Q: What surface does this nanobody cover on peptidyl-tRNA hydrolase from Thermoplasma acidophilum?

Target sequence: MVKKMVIAVRKDLDMGKGKIAAQVAHAAVTCAIRSMKINRDVFNEWYDEGQRKIVVKVNDLDEIMEIKRMADSMGIVNEIVQDRGYTQVEPGTITCIGLGPDEEEKLDKITGKYKLL

Starting nanobody: QVQLVESGGGMVQPGGSLRLSCAASGFFFKYFPMSWVRRAPGKGPEWVSVIYILGGKTSYADSVEGRFTISRDNAKNTLYLQMNSLKPEDTALYYCARSQGRRRGGDYDYWGQGTQVTVSS

The two are predicted to dock like this:
Amino acid sequence: MVKKMVIAVRKDLDMGKGKIAAQVAHAAVTCAIRSMKINRDVFNEWYDEGQRKIVVKVNDLDEIMEIKRMADSMGIVNEIVQDRGYTQVEPGTITCIGLGPDEEEKLDKITGKYKLL
Amino acid sequence: QVQLVESGGGMVQPGGSLRLSCAASGFFFKYFPMSWVRRAPGKGPEWVSVIYILGGKTSYADSVEGRFTISRDNAKNTLYLQMNSLKPEDTALYYCARSQGRRRGGDYDYWGQGTQVTVSS
């Protein structure tokens, strides 16, 4: 079974490429660490398969929260990322959410409708 | 659907106090920055205060700092504004507003109907 990680990034915040890359990296690290602790077999398979990661875009915070709701209901590891130090947004603004690693089919039910970043 | 319903307005003497409430529903309240905005008679909207999602961090307009306190109860999905030492200049329709956090200085996507505060002798 194919494993992947999906990160959903808010495009409505007008973040530059470097900031987006840093936020995505934060989500990936946090999800990986969490999965090592609570979903070890899936993590090991994903890691050994090459750590496939997909980045999609979403329109606003409501879409991030809907992704989180669905991931929680399906028991998928997920982590929201809050901005630190980006002065153009309000303090603590949620910028992205990471999901997994988990089965591709489970993740596609949540994120398959969003376009690639 | 997002709903914001303000309450707690009324008529009060100068130097008095009021506590405003805003009942929120239809979204994950605790993850959204929330603001109070007011509209005095014949004037446009004036930002009053904001409370952010992290650590209860808050900010206030200069005209109300030290007199007003914003707070939130995430378990009850309720935003509050404690208003002390009220002045006639505070007379306005007070709105609860939700932000997507896109930029400082207010980018509000949903508003309540407002609650009237009148400060007069």

A: It covers a helical patch around Asp62 and Met65, strand residues including Arg10 and Ile80, and loops carrying Asp12, Leu61 and the stretch from Glu90 to Ile94. The surface mixes acidic and hydrophobic side chains. None of these binders has been made or tested, so every structure and outcome is a prediction. Numbering is sequential along each chain, with no antibody scheme. Each candidate is built from, and compared with, the best design so far, called the template.

Q: The Tyr52→Ile candidate and the template bind about equally. True or false?

A: True, as predicted, so the template stays. In CDR2, tyrosine lies against the target's Glu90 and Pro91, while isoleucine reaches only Pro91. Binder Ile53 also loses target Gly92, but new contacts elsewhere, including a backbone hydrogen bond from binder Gly105 to target Glu90, may compensate.

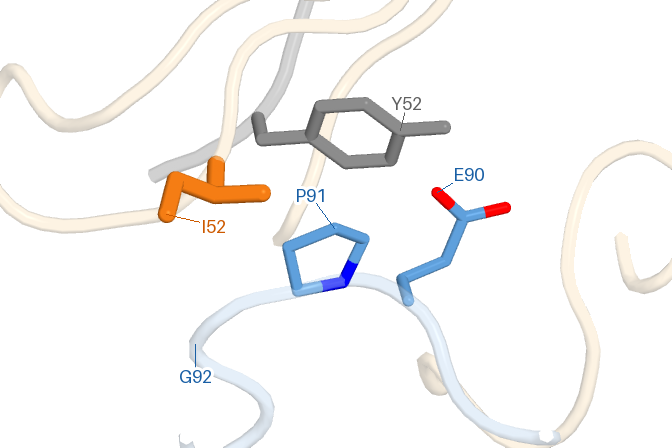
Tyr52→Ile, with the old side chain in gray, the new one in orange, and target Glu90, Pro91 and Gly92 in blue. The close-ups each come from a single predicted structure, whose polar contacts are dashed; the description keeps to bonds found in a majority of the models.

Q: How is binding affected by Phe28→Met?

A: Positively, in the prediction, and this candidate becomes the template. In CDR1, phenylalanine touches the target's Met65 and Arg69, whereas methionine keeps only Met65. Nearby, binder Tyr31 gains target Lys68, and binder Phe32 gains target Met65. The flexible side chain may let the loop settle against the helix.

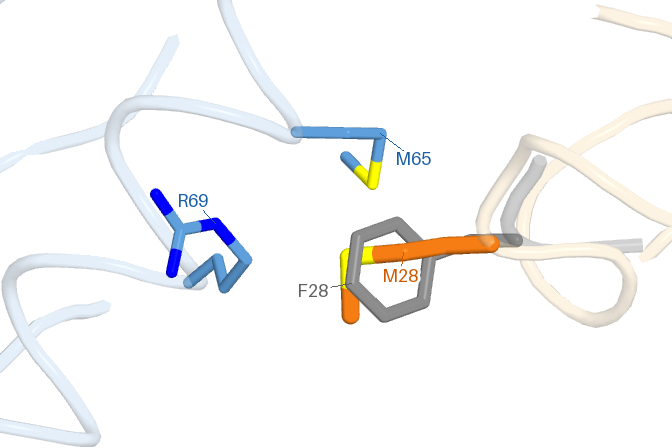
Phe28→Met, with target Met65 and Arg69.

Q: Say whether Gln100→Tyr raises binding.

A: It doesn't; it lowers predicted binding sharply. This CDR3 glutamine hydrogen-bonds to the target's Asp62 and Leu61 backbone, while its own backbone bonds to target Arg10. With tyrosine, the nanobody cannot be placed reliably, so there are no new contacts to read. The bulky ring probably cannot reproduce the amide's fit.

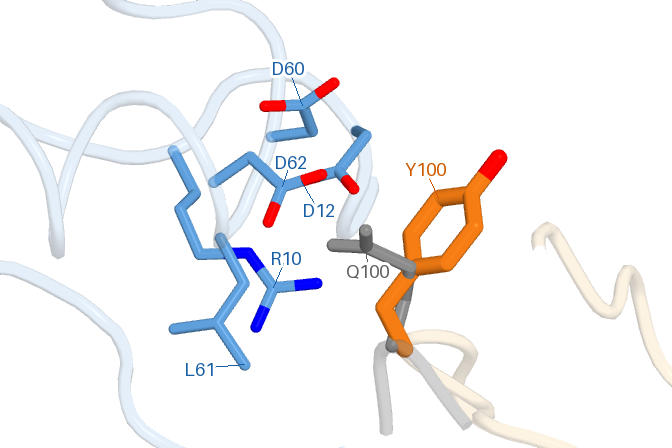
Gln100→Tyr, with target Arg10, Asp12, Asp60, Leu61 and Asp62.

Q: Gly55→Glu leaves binding about where it is. True or false?

A: False, narrowly; the candidate is predicted to bind slightly better, and Glu55 is carried forward. Neither residue at this CDR2 position makes a lasting contact with the target, so the contacts don't explain the gain.

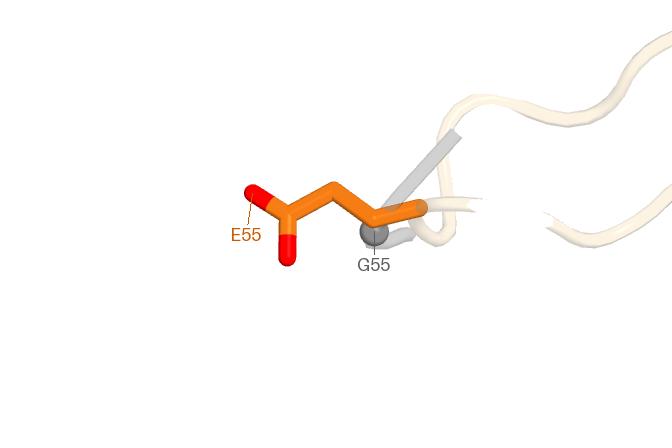
Gly55→Glu, with no target residue near enough to be drawn.

Q: What does Phe32→Tyr do to binding?

A: Very little, as modelled, and the template keeps phenylalanine. That CDR1 ring rests against the target's Leu61, Asp62 and Met65. Tyrosine preserves the hydrophobic contacts and hydrogen-bonds to Asp62, while binder Gln100 loses touch with target Asp60. The gain and loss may cancel.

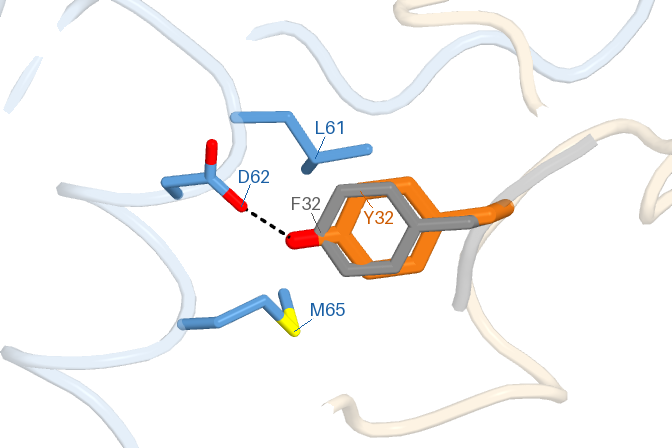
Phe32→Tyr, with target Leu61, Asp62 and Met65.

Q: Do Pro33→Asn and Arg98→His together raise binding?

A: They don't; computed binding is far worse, and neither is kept. In the template, CDR1's Pro33 only grazes target Glu90, while CDR3's Arg98 forms a salt bridge with target Asp62. The candidate has no dependable bound arrangement. A shorter, mostly neutral histidine would probably forfeit that bridge, but either substitution could be responsible.

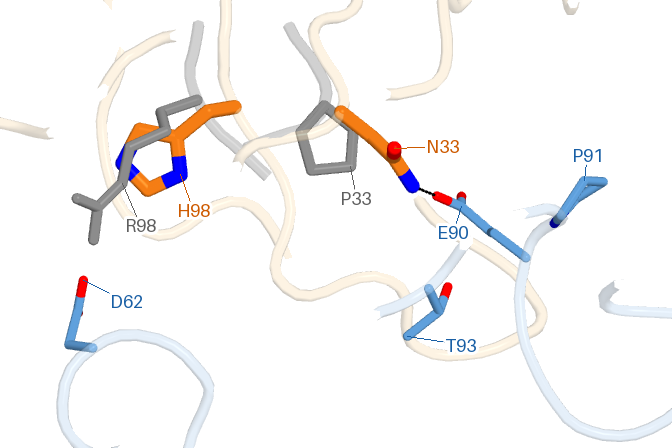
Pro33→Asn and Arg98→His, with target Asp62, Glu90, Pro91 and Thr93.

Q: The Arg102→Lys candidate binds about as well as the template. True or false?

A: False; it is predicted to bind worse, so arginine stays. This CDR3 arginine touches the target's Asp12 and Leu13 and forms a salt bridge with Asp12, despite lying near the positive target Arg10. Lysine still touches both but lacks the bridge. Binder Phe32 also loses target Asp62, and binder Gln100 loses target Asp60, so the cost may be spread across the interface.

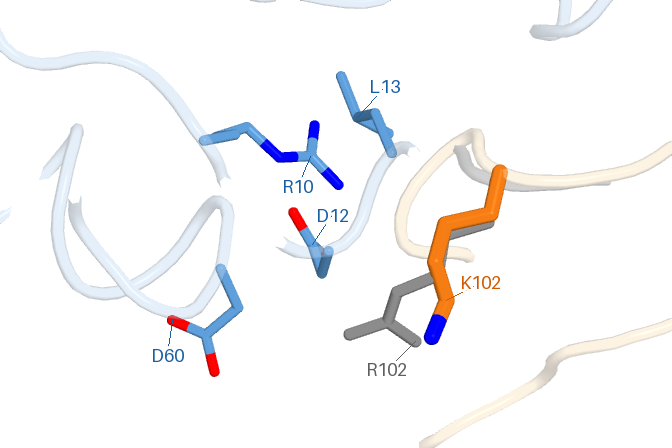
Arg102→Lys, with target Arg10, Asp12, Leu13 and Asp60.

Q: How is binding affected by Arg102→Ile?

A: Negatively, by prediction, and the template is unchanged. The short, uncharged isoleucine touches target Asp12 but gives up the salt bridge and target Leu13. Binder Leu54 gains target Tyr86, and binder Arg103 gains target Gln88 and the Val89 backbone, apparently without making up the difference.

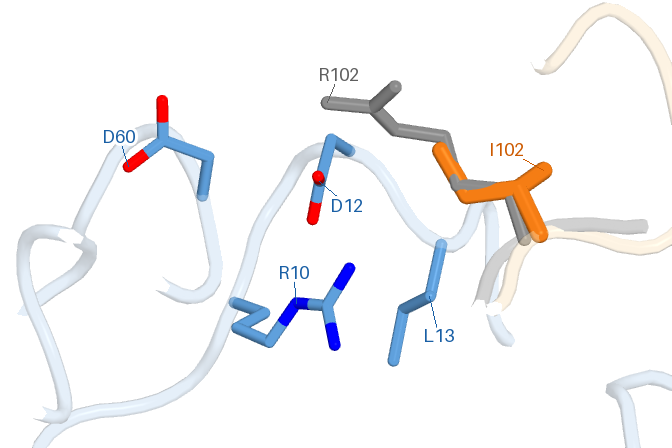
Arg102→Ile, with target Arg10, Asp12, Leu13 and Asp60.

Q: Say whether Tyr52→Ile raises binding on the current template.

A: It doesn't; predicted binding is flat, and tyrosine remains. Here isoleucine touches both target Glu90 and Pro91, as tyrosine does. Binder Leu54 picks up target Arg84, while binder Ile53 and Gln100 lose target Gly92 and Asp60, respectively. The ring seems dispensable in this setting.

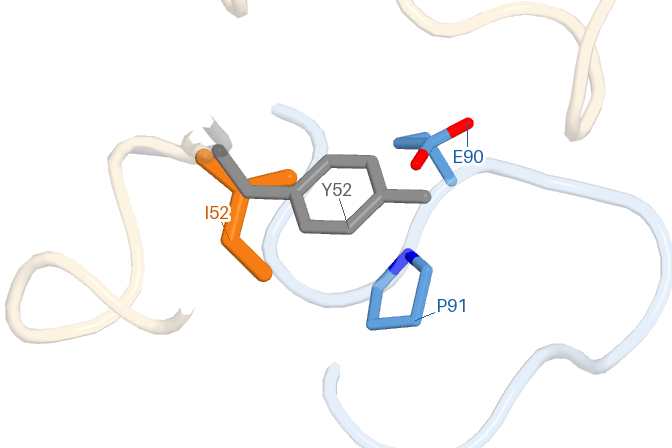
Tyr52→Ile, with target Glu90 and Pro91.

Q: Gln100→Val makes little difference to binding. True or false?

A: False; the candidate is expected to bind far worse and is set aside. Glutamine nestles against target Asp60 and Leu61 and hydrogen-bonds with Arg10, Leu61 and Asp62. Valine, whose side chain cannot hydrogen-bond, yields no trustworthy placement. Since both a small residue and a large one fare badly, glutamine's particular reach and polar tip probably matter.

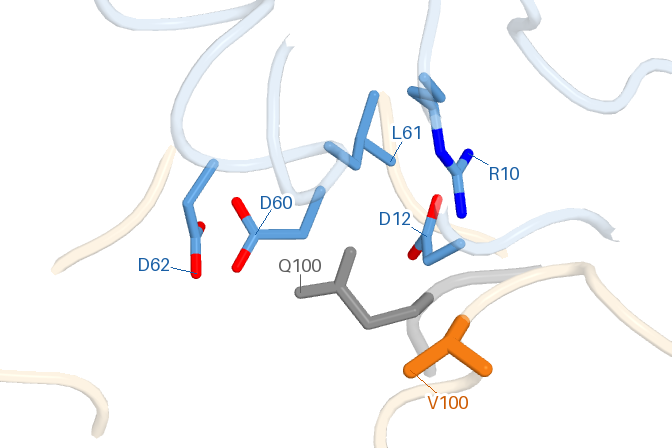
Gln100→Val, with target Arg10, Asp12, Asp60, Leu61 and Asp62.

Q: How does binding respond to Pro33→Phe with Arg104→Lys?

A: It improves in the prediction, and both enter the template. Each old residue only brushes target Glu90. Now Phe33 lies against target Glu90 and Thr93, and Lys104 in CDR3 against target Thr87, Val89 and Glu90. Binder Tyr52 and the binder's Gly105 backbone gain hydrogen bonds to Glu90, and binder Glu55 forms a salt bridge with target Arg84. Fuller coverage of this target loop plausibly explains the gain, though neither substitution can be credited alone.

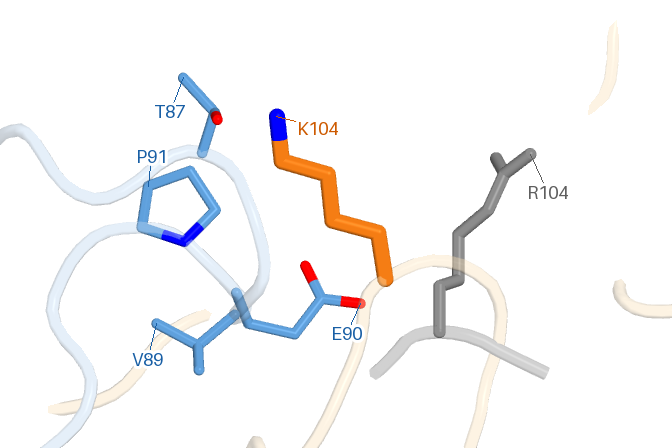
Arg104→Lys, with target Thr87, Val89, Glu90 and Pro91.

Q: Does Arg102→His raise binding?

A: No; modelled binding drops steeply, and arginine is retained. Histidine still touches target Asp12 and Leu13, but hydrogen bonds to Asp12 replace the salt bridge. Although some contacts appear elsewhere, binder Tyr52 loses its bond to target Glu90, and binder Phe32 and Gln100 lose target Asp62 and Asp60, respectively. These losses may contribute, but don't clearly account for so large a drop.

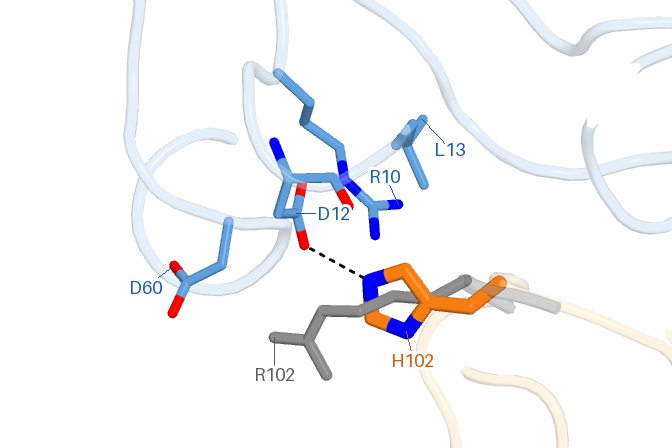
Arg102→His, with target Arg10, Asp12, Leu13 and Asp60.

Q: On this template, Phe32→Tyr leaves binding about equal. True or false?

A: False; the candidate is predicted to bind better and becomes the template. Tyrosine again keeps target Leu61 and Met65 and turns a simple contact with Asp62 into a hydrogen bond. This time binder Gln100 loses nothing, and binder Ile53 gains target Gln82. The hydroxyl may pay off only when its surroundings accommodate it.

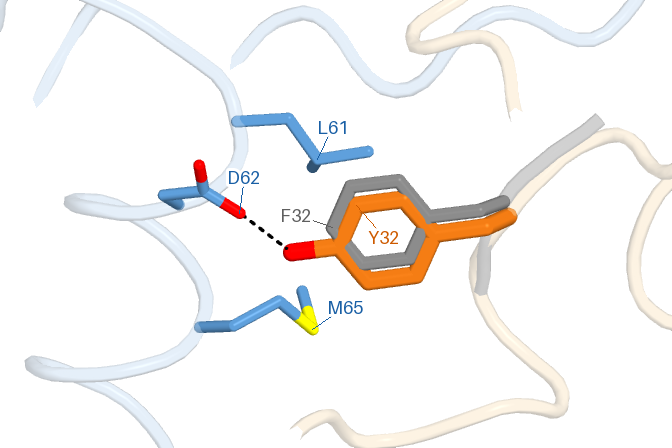
Phe32→Tyr, with target Leu61, Asp62 and Met65.

Q: How is binding affected by Arg102→Lys now?

A: It isn't, really, according to the prediction, so the template stands. Lysine again keeps target Asp12 and Leu13 without the salt bridge. Binder Lys104 gains target Pro91, while binder Ile53 and Gly105 lose their links to target Gln82 and Glu90, respectively. No contact around target Asp62 is lost this time, which may be why lysine is tolerated.

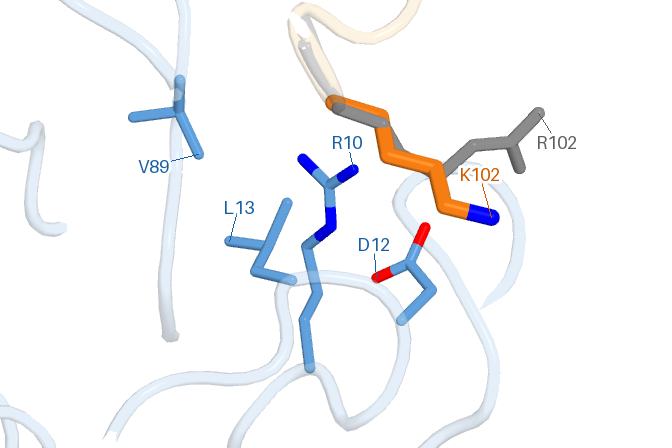
Arg102→Lys, with target Arg10, Asp12, Leu13 and Val89.

Q: Which design comes out best overall?

A: The one carrying Phe28→Met, Phe32→Tyr, Pro33→Phe, Gly55→Glu and Arg104→Lys. It is predicted to bind far better than the starting nanobody, with a confidently modelled interface.

Final sequence: QVQLVESGGGMVQPGGSLRLSCAASGFMFKYYFMSWVRRAPGKGPEWVSVIYILEGKTSYADSVEGRFTISRDNAKNTLYLQMNSLKPEDTALYYCARSQGRRKGGDYDYWGQGTQVTVSS

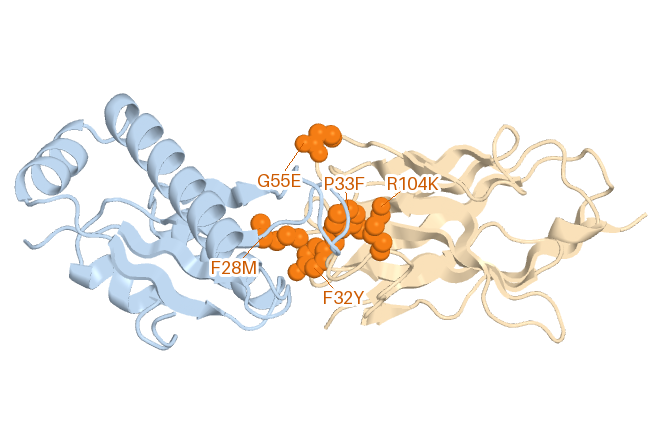
The final complex, with the target in pale blue, the binder in pale orange and the substituted side chains as orange spheres.

Q: What does this target want from a binder?

A: The predictions favor polar partners around target Asp62: the binder's Gln100, Arg98 and, in the right surroundings, Tyr32. Beside them, flexible Met28 and aromatic Tyr31 cover target Met65. Along the target's Glu90 loop, they favor binder Phe33 and Lys104 as a pair, supported by hydrogen bonds from Tyr52 and the Gly101 and Gly105 backbones. Binder Glu55 offers an opposite charge to target Arg84, as binder Arg102 does to target Asp12.

On the binder, they argue against tyrosine or valine at 100, histidine or isoleucine at 102, and Asn33 combined with His98. Lysine at 102 at best matches arginine, so arginine is the safer choice there.